How can a binder satisfy a surface where oily side chains sit beside charged and polar ones? Nonpolar groups favor being covered, while charges need water or a partner. That is the problem at this site on an integration host factor-like helix-two turn-helix domain-containing protein from Streptomyces.

The target sequence is: MGPMKKIPGQRSPVECARALDQALEAQRARTALVRAIKNGEVDCVQALERAARDALAGDMLAKDFLLALPGVGPAQTAKLMTKLGLSDTRRLRSLAPVQRELIGAAVRS

The starting nanobody is: DVQLVESGGGLVQAGGSLRLSCAASGFTFGNYLMYWGRQAPGKGREWVSGILPFGDYTAYAKSVKGRFTISRDNAKNTLYLQMNNLKPEDTALYYCARSKSFDGGGDYWGQGTQVTVSS

Predicted starting complex, target first:
């Protein structure tokens, strides 16, 4: 980092490795959440409640969560996002309890 | 201007029923997720029941499931809450709310209508 110490935001090799590990952990947490639903370990509402308490799973976009659900395609996802008043940037951790329950009701039918 | 005006509250004996109404104006009512919340004296707000824009899906807090029924009439811009088998713990100020933006934009709430359930 000799002269390069003057460059803000440049990462060391250790910082780059740590960032990659964190990104991989975040992806594993999201994949595990979706797998738990697909395997029948939890229902949709239980998965959303877990995500509200898990910093990594809670960072998942609500849109991506809906798209990953069995039987929920892009058209149904878009309709649900509109009905729930959710922007494309909404994270799972910021869903209100009433929204989580309404998502559960909508995807069961 | 968004306005939500609740009515239908009152004093009722335990086991009784009440029907709350919420008259909405100043926005396209049929486009919005609507919900009822309540606040007992000295307690925080809690959600009670929610309903999607077309009335096709509803949700209830565990404490009211099976006793309360949310509905809406989009032609009349009105949200309803039918409350049956009321209990003293249901005593609270009840208000309807519009929940359009969950990205930090504020919900809109009415002034509320008081429900008091005596034993």

All structures here are computed rather than measured, and every verdict on binding comes from assessing those modelled interfaces. Numbering runs sequentially along each chain, without an antibody scheme. Each trial makes one replacement in the best design so far, the incumbent.

What does F102->V do in the binder's CDR3 loop? Predicted affinity stays about level, and the starting design remains the incumbent. The phenylalanine rests against target R90 and Q99, whereas valine only grazes target G85. The ring's contacts apparently contribute little in this setting.

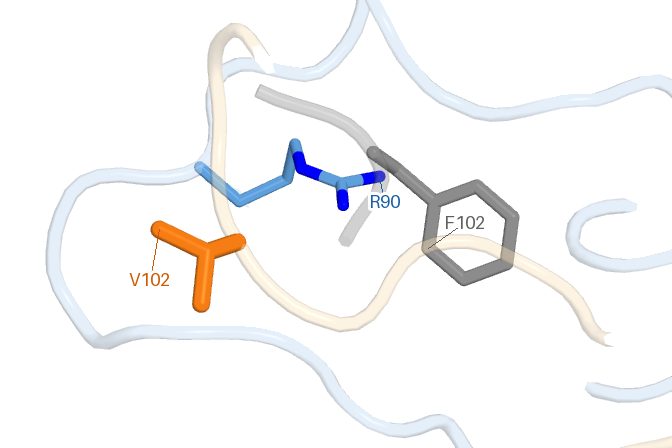
F102->V near target R90, with the old binder laid onto the new pose, the old side chain gray, the new one orange and target residues blue. Throughout, dashed lines are the polar contacts of just the one model drawn; a bond that most other predictions lack is treated as absent in the text.

How does D103->W, next along CDR3, fare? Predicted affinity decreases. The aspartate lightly brushes target S87, T89 and R90, and with tryptophan the binder cannot be placed reliably. This polar edge may suit a small acid better than a bulky ring.

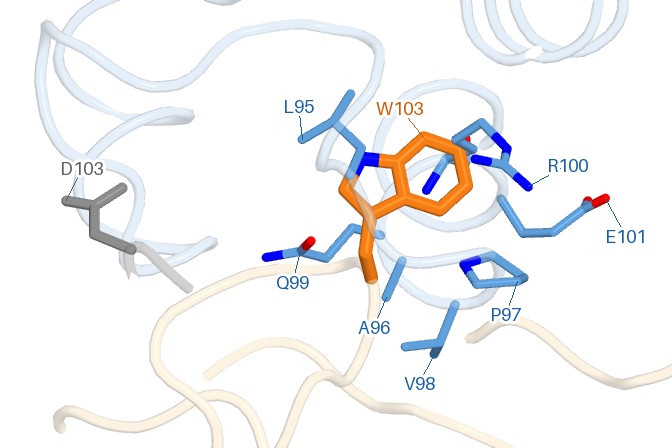
D103->W, with the variant laid onto the earlier design's pose and target residues L95 through E101 drawn.

What follows from Y57->F in CDR2? Predicted affinity increases, and this variant becomes the incumbent. Both rings lie against target A105, A106 and S109, though phenylalanine gives up the hydrogen bond to S109. Elsewhere, binder F102 gains contact with target S87, and binder K100 approaches the similarly charged target R90. The hydroxyl seems dispensable, but these mixed changes leave the cause of the gain unclear.

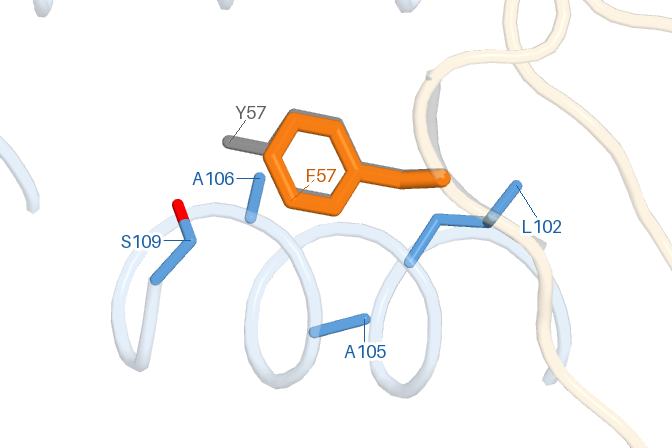
Y57->F beside target L102, A105, A106 and S109.

What happens with L33->Y in CDR1? Predicted affinity decreases sharply. The leucine nestles against target L84 and L102, while the tyrosine variant has no dependable bound arrangement. A longer, rigid side chain with a polar tip probably fits poorly against these two leucines.

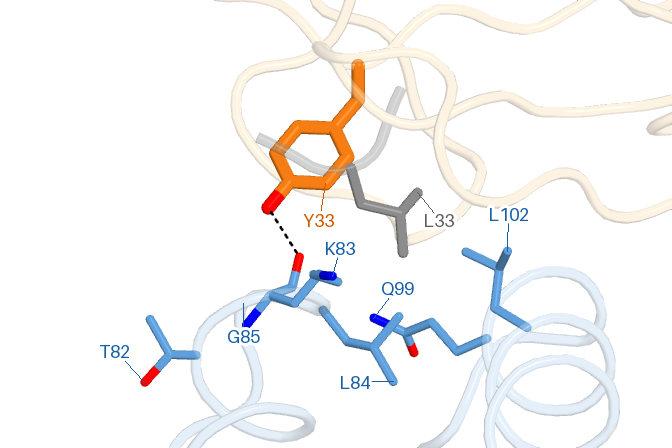
L33->Y with target T82 through G85, Q99 and L102.

What is the effect of S99->L in CDR3? A large increase in predicted affinity makes this the new incumbent. Serine hydrogen-bonds to target Q99, and leucine instead presses against that residue. Binder K100 also ceases to sit close to target R90. Fuller nonpolar contact plausibly drives the gain, perhaps helped by reduced repulsion.

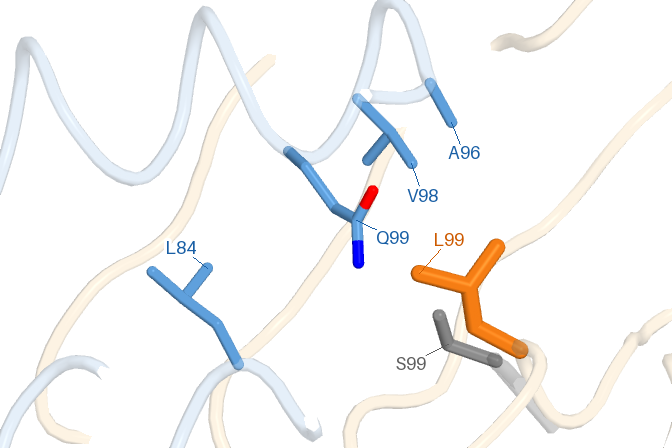
S99->L among target L84, A96, V98 and Q99.

And L99->A at the same position? Predicted affinity decreases greatly, so leucine stays. Where leucine leans on target Q99, alanine yields no trustworthy complex. Its methyl group presumably offers neither the reach of leucine nor the hydrogen bond of serine.

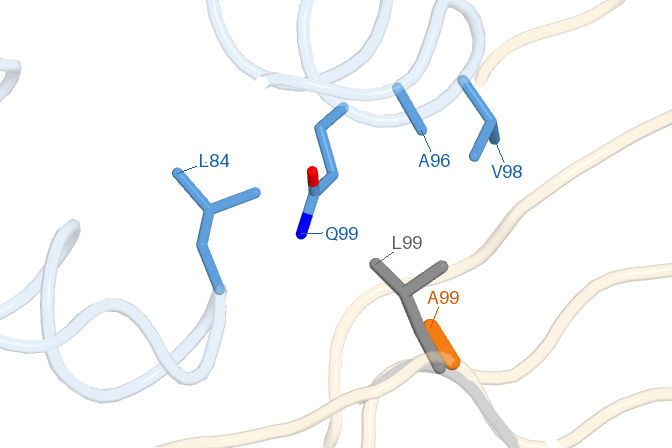
L99->A with target L84, A96, V98 and Q99.

How does the CDR3 charge reversal K100->E turn out? Predicted affinity decreases steeply. Lysine skims target G85 and R90, and glutamate makes a backbone hydrogen bond with R90. However, binder L33 loses its contact with target L84, and binder P53 and F54 lose theirs with target K83. Those losses likely outweigh the local bond.

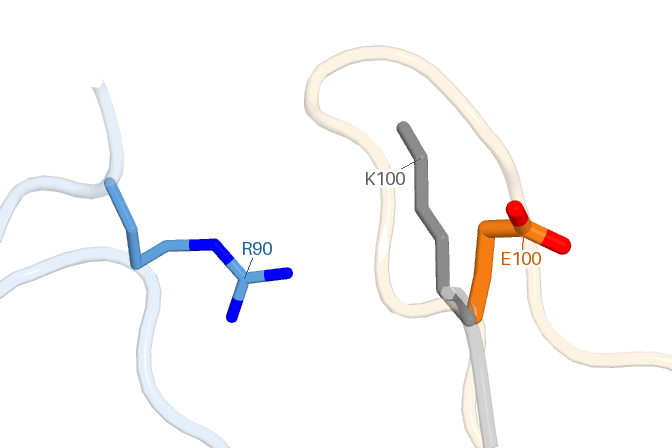
K100->E beside target R90.

What comes of P53->Y in CDR2? The result is a large decrease in predicted affinity. Tyrosine keeps proline's contact with target K83 and adds a hydrogen bond to the backbone of target T82, but binder F54 no longer rests on K83. Proline's constrained backbone may hold the loop in a shape that serves its neighbors.

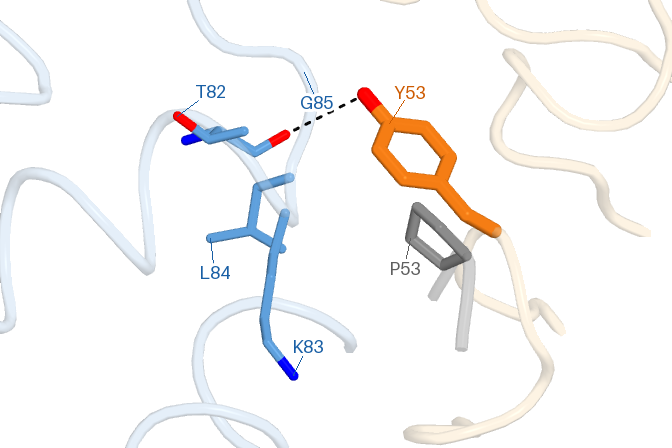
P53->Y alongside target T82, K83, L84 and G85.

Where does A59->R in CDR2 lead? Predicted affinity decreases markedly. Alanine sits against target E101 and L102, whereas the arginine variant finds no convincing placement. Although arginine could in principle pair with that glutamate, there is probably too little room for it.

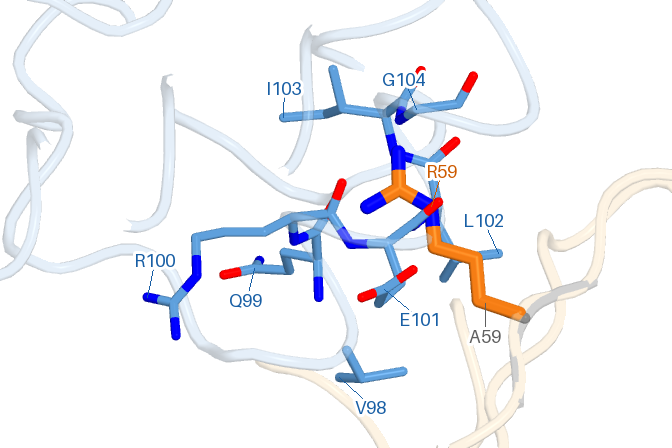
A59->R, with the variant laid onto the earlier design's pose and target residues V98 through G104 drawn.

What does F54->D do in CDR2? Predicted affinity increases, and the replacement is carried forward. Phenylalanine lies against target K83, while aspartate forms a salt bridge with it, joining the one from binder D56. Pairing with the lysine's charge appears more useful here than covering it with a ring.

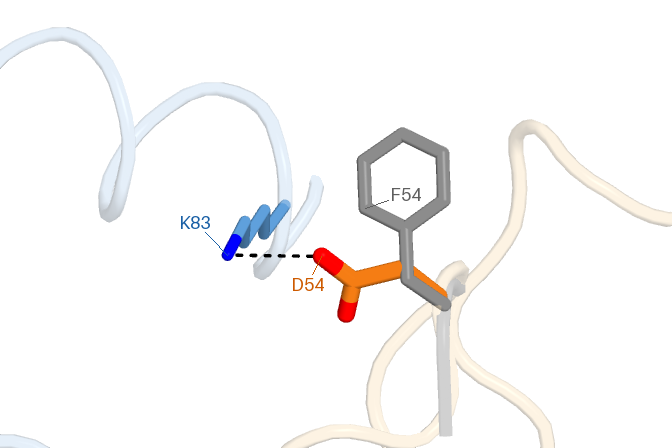
F54->D next to target K83.

How does the incumbent respond to I51->R in CDR2? Its predicted affinity decreases substantially. Either side chain makes only glancing contact with target L102. Binder D54 gains packing against target K83, and binder L99 loses it against target V98. These shifts hardly explain so large an effect, and the charge may instead disturb the nanobody's own packing.

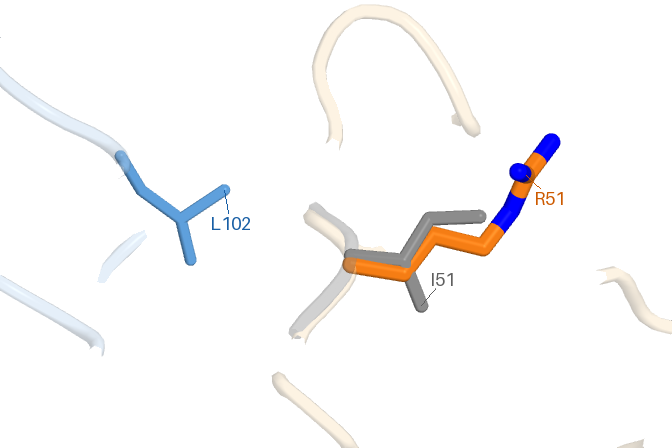
I51->R near target L102.

What if F57->Y restores the CDR2 tyrosine? Predicted affinity is essentially unchanged, and the incumbent keeps phenylalanine. Tyrosine still covers target A105 and A106, but loses the contact with target S109 and does not recover its earlier hydrogen bond. Phenylalanine's previous advantage therefore seems to depend on the rest of the binder.

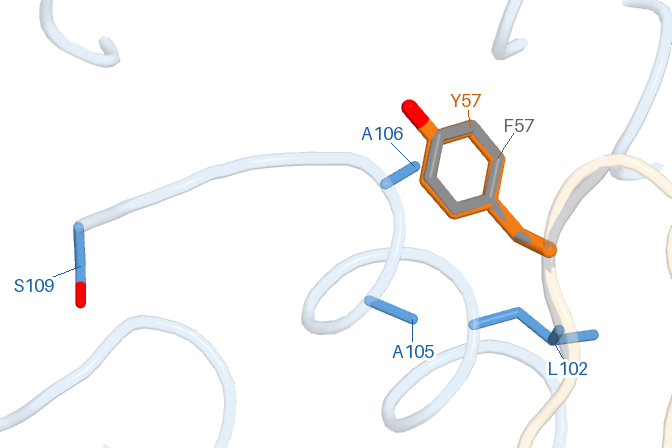
F57->Y beside target L102, A105, A106 and S109.

What is the outcome of G50->F in CDR2? Predicted affinity decreases heavily. Glycine lies just within reach of target V98 and L102, and with phenylalanine no reliable docking emerges. Having no side chain here may be what lets the target helix come close.

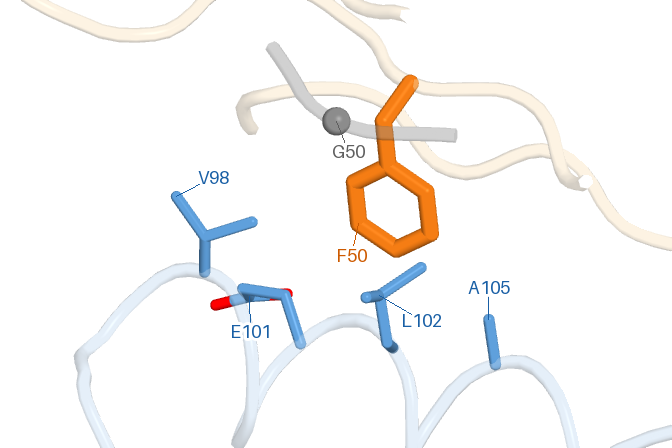
G50->F with target V98, E101, L102 and A105.

How does S101->Y in CDR3 compare? Predicted affinity holds roughly steady, so serine is retained. Serine only brushes target G85, while tyrosine settles against target L84 and G85 and hydrogen-bonds to the backbone of target K83. Meanwhile binder L99 loses its contact with target V98, which may offset those additions.

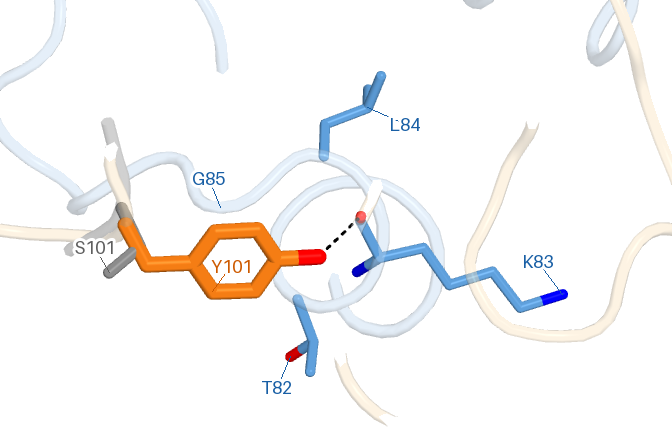
S101->Y alongside target T82, K83, L84 and G85.

What about A59->M in CDR2? Predicted affinity decreases by a wide margin. Alanine's fit against target E101 and L102 gives way to an uncertain placement of the binder. Since neutral methionine fares as poorly as charged arginine, size is the likelier shared problem.

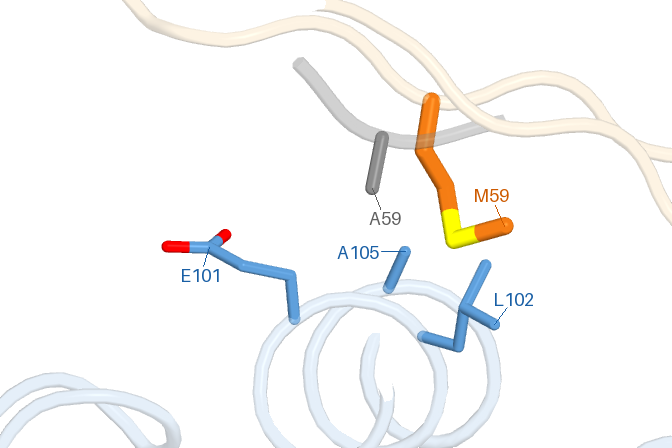
A59->M near target E101, L102 and A105.

What results from D56->Q in CDR2? Predicted affinity scarcely moves, and the incumbent stands. The salt bridge to target K83 becomes a hydrogen bond, binder D54 gains packing against K83, and binder K100 nears the like charge of target R90. With an acid already at binder position 54, a neutral polar partner may suffice.

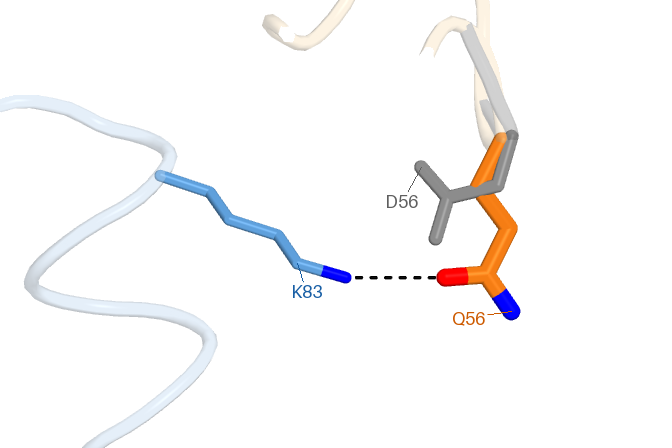
D56->Q next to target K83.

The best design of the series combines F54->D + Y57->F + S99->L, and its predicted affinity is far higher than that of the start. Its sequence is: DVQLVESGGGLVQAGGSLRLSCAASGFTFGNYLMYWGRQAPGKGREWVSGILPDGDFTAYAKSVKGRFTISRDNAKNTLYLQMNNLKPEDTALYYCARLKSFDGGGDYWGQGTQVTVSS

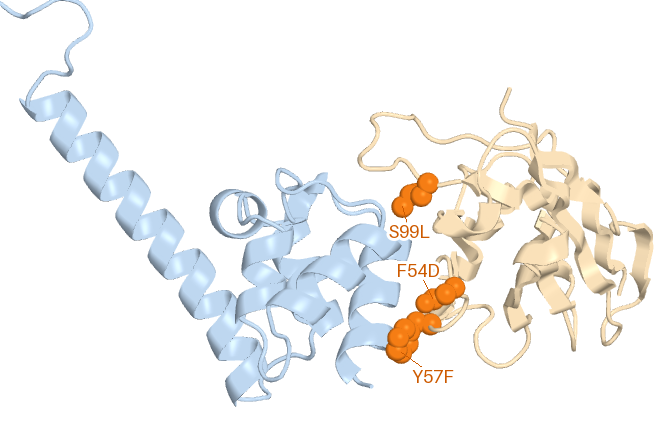
The whole final complex, with the target pale blue, the binder pale orange and the side chains that differ from the start as orange spheres.

What, then, does this target want? The predictions favor nonpolar cover for its helices and polar partners for its K83. In the confidently modelled final interface, binder L33 and L52 cover target L84 and L102, binder Y35 meets target V98, and framework W47 lies across target P97, V98 and E101. Leucine at binder position 99, the source of the largest gain, contacts target A96, V98 and Q99.

Around that core, the predictions favor an aromatic ring at binder position 57 against target A105 and A106. Facing target K83, they favor proline at 53, an acid at 54, and an acid or amide at 56. Binder F102 follows the target loop from G85 to S87, though positions 101 and 102 each tolerate the replacement tried.

They disfavor bulk at binder G50 and A59, tyrosine at 33 or 53, tryptophan at 103, alanine at 99, arginine at 51 and glutamate at 100. Overall, they favor side chains sized to the available space, whose new contacts leave the neighboring ones intact.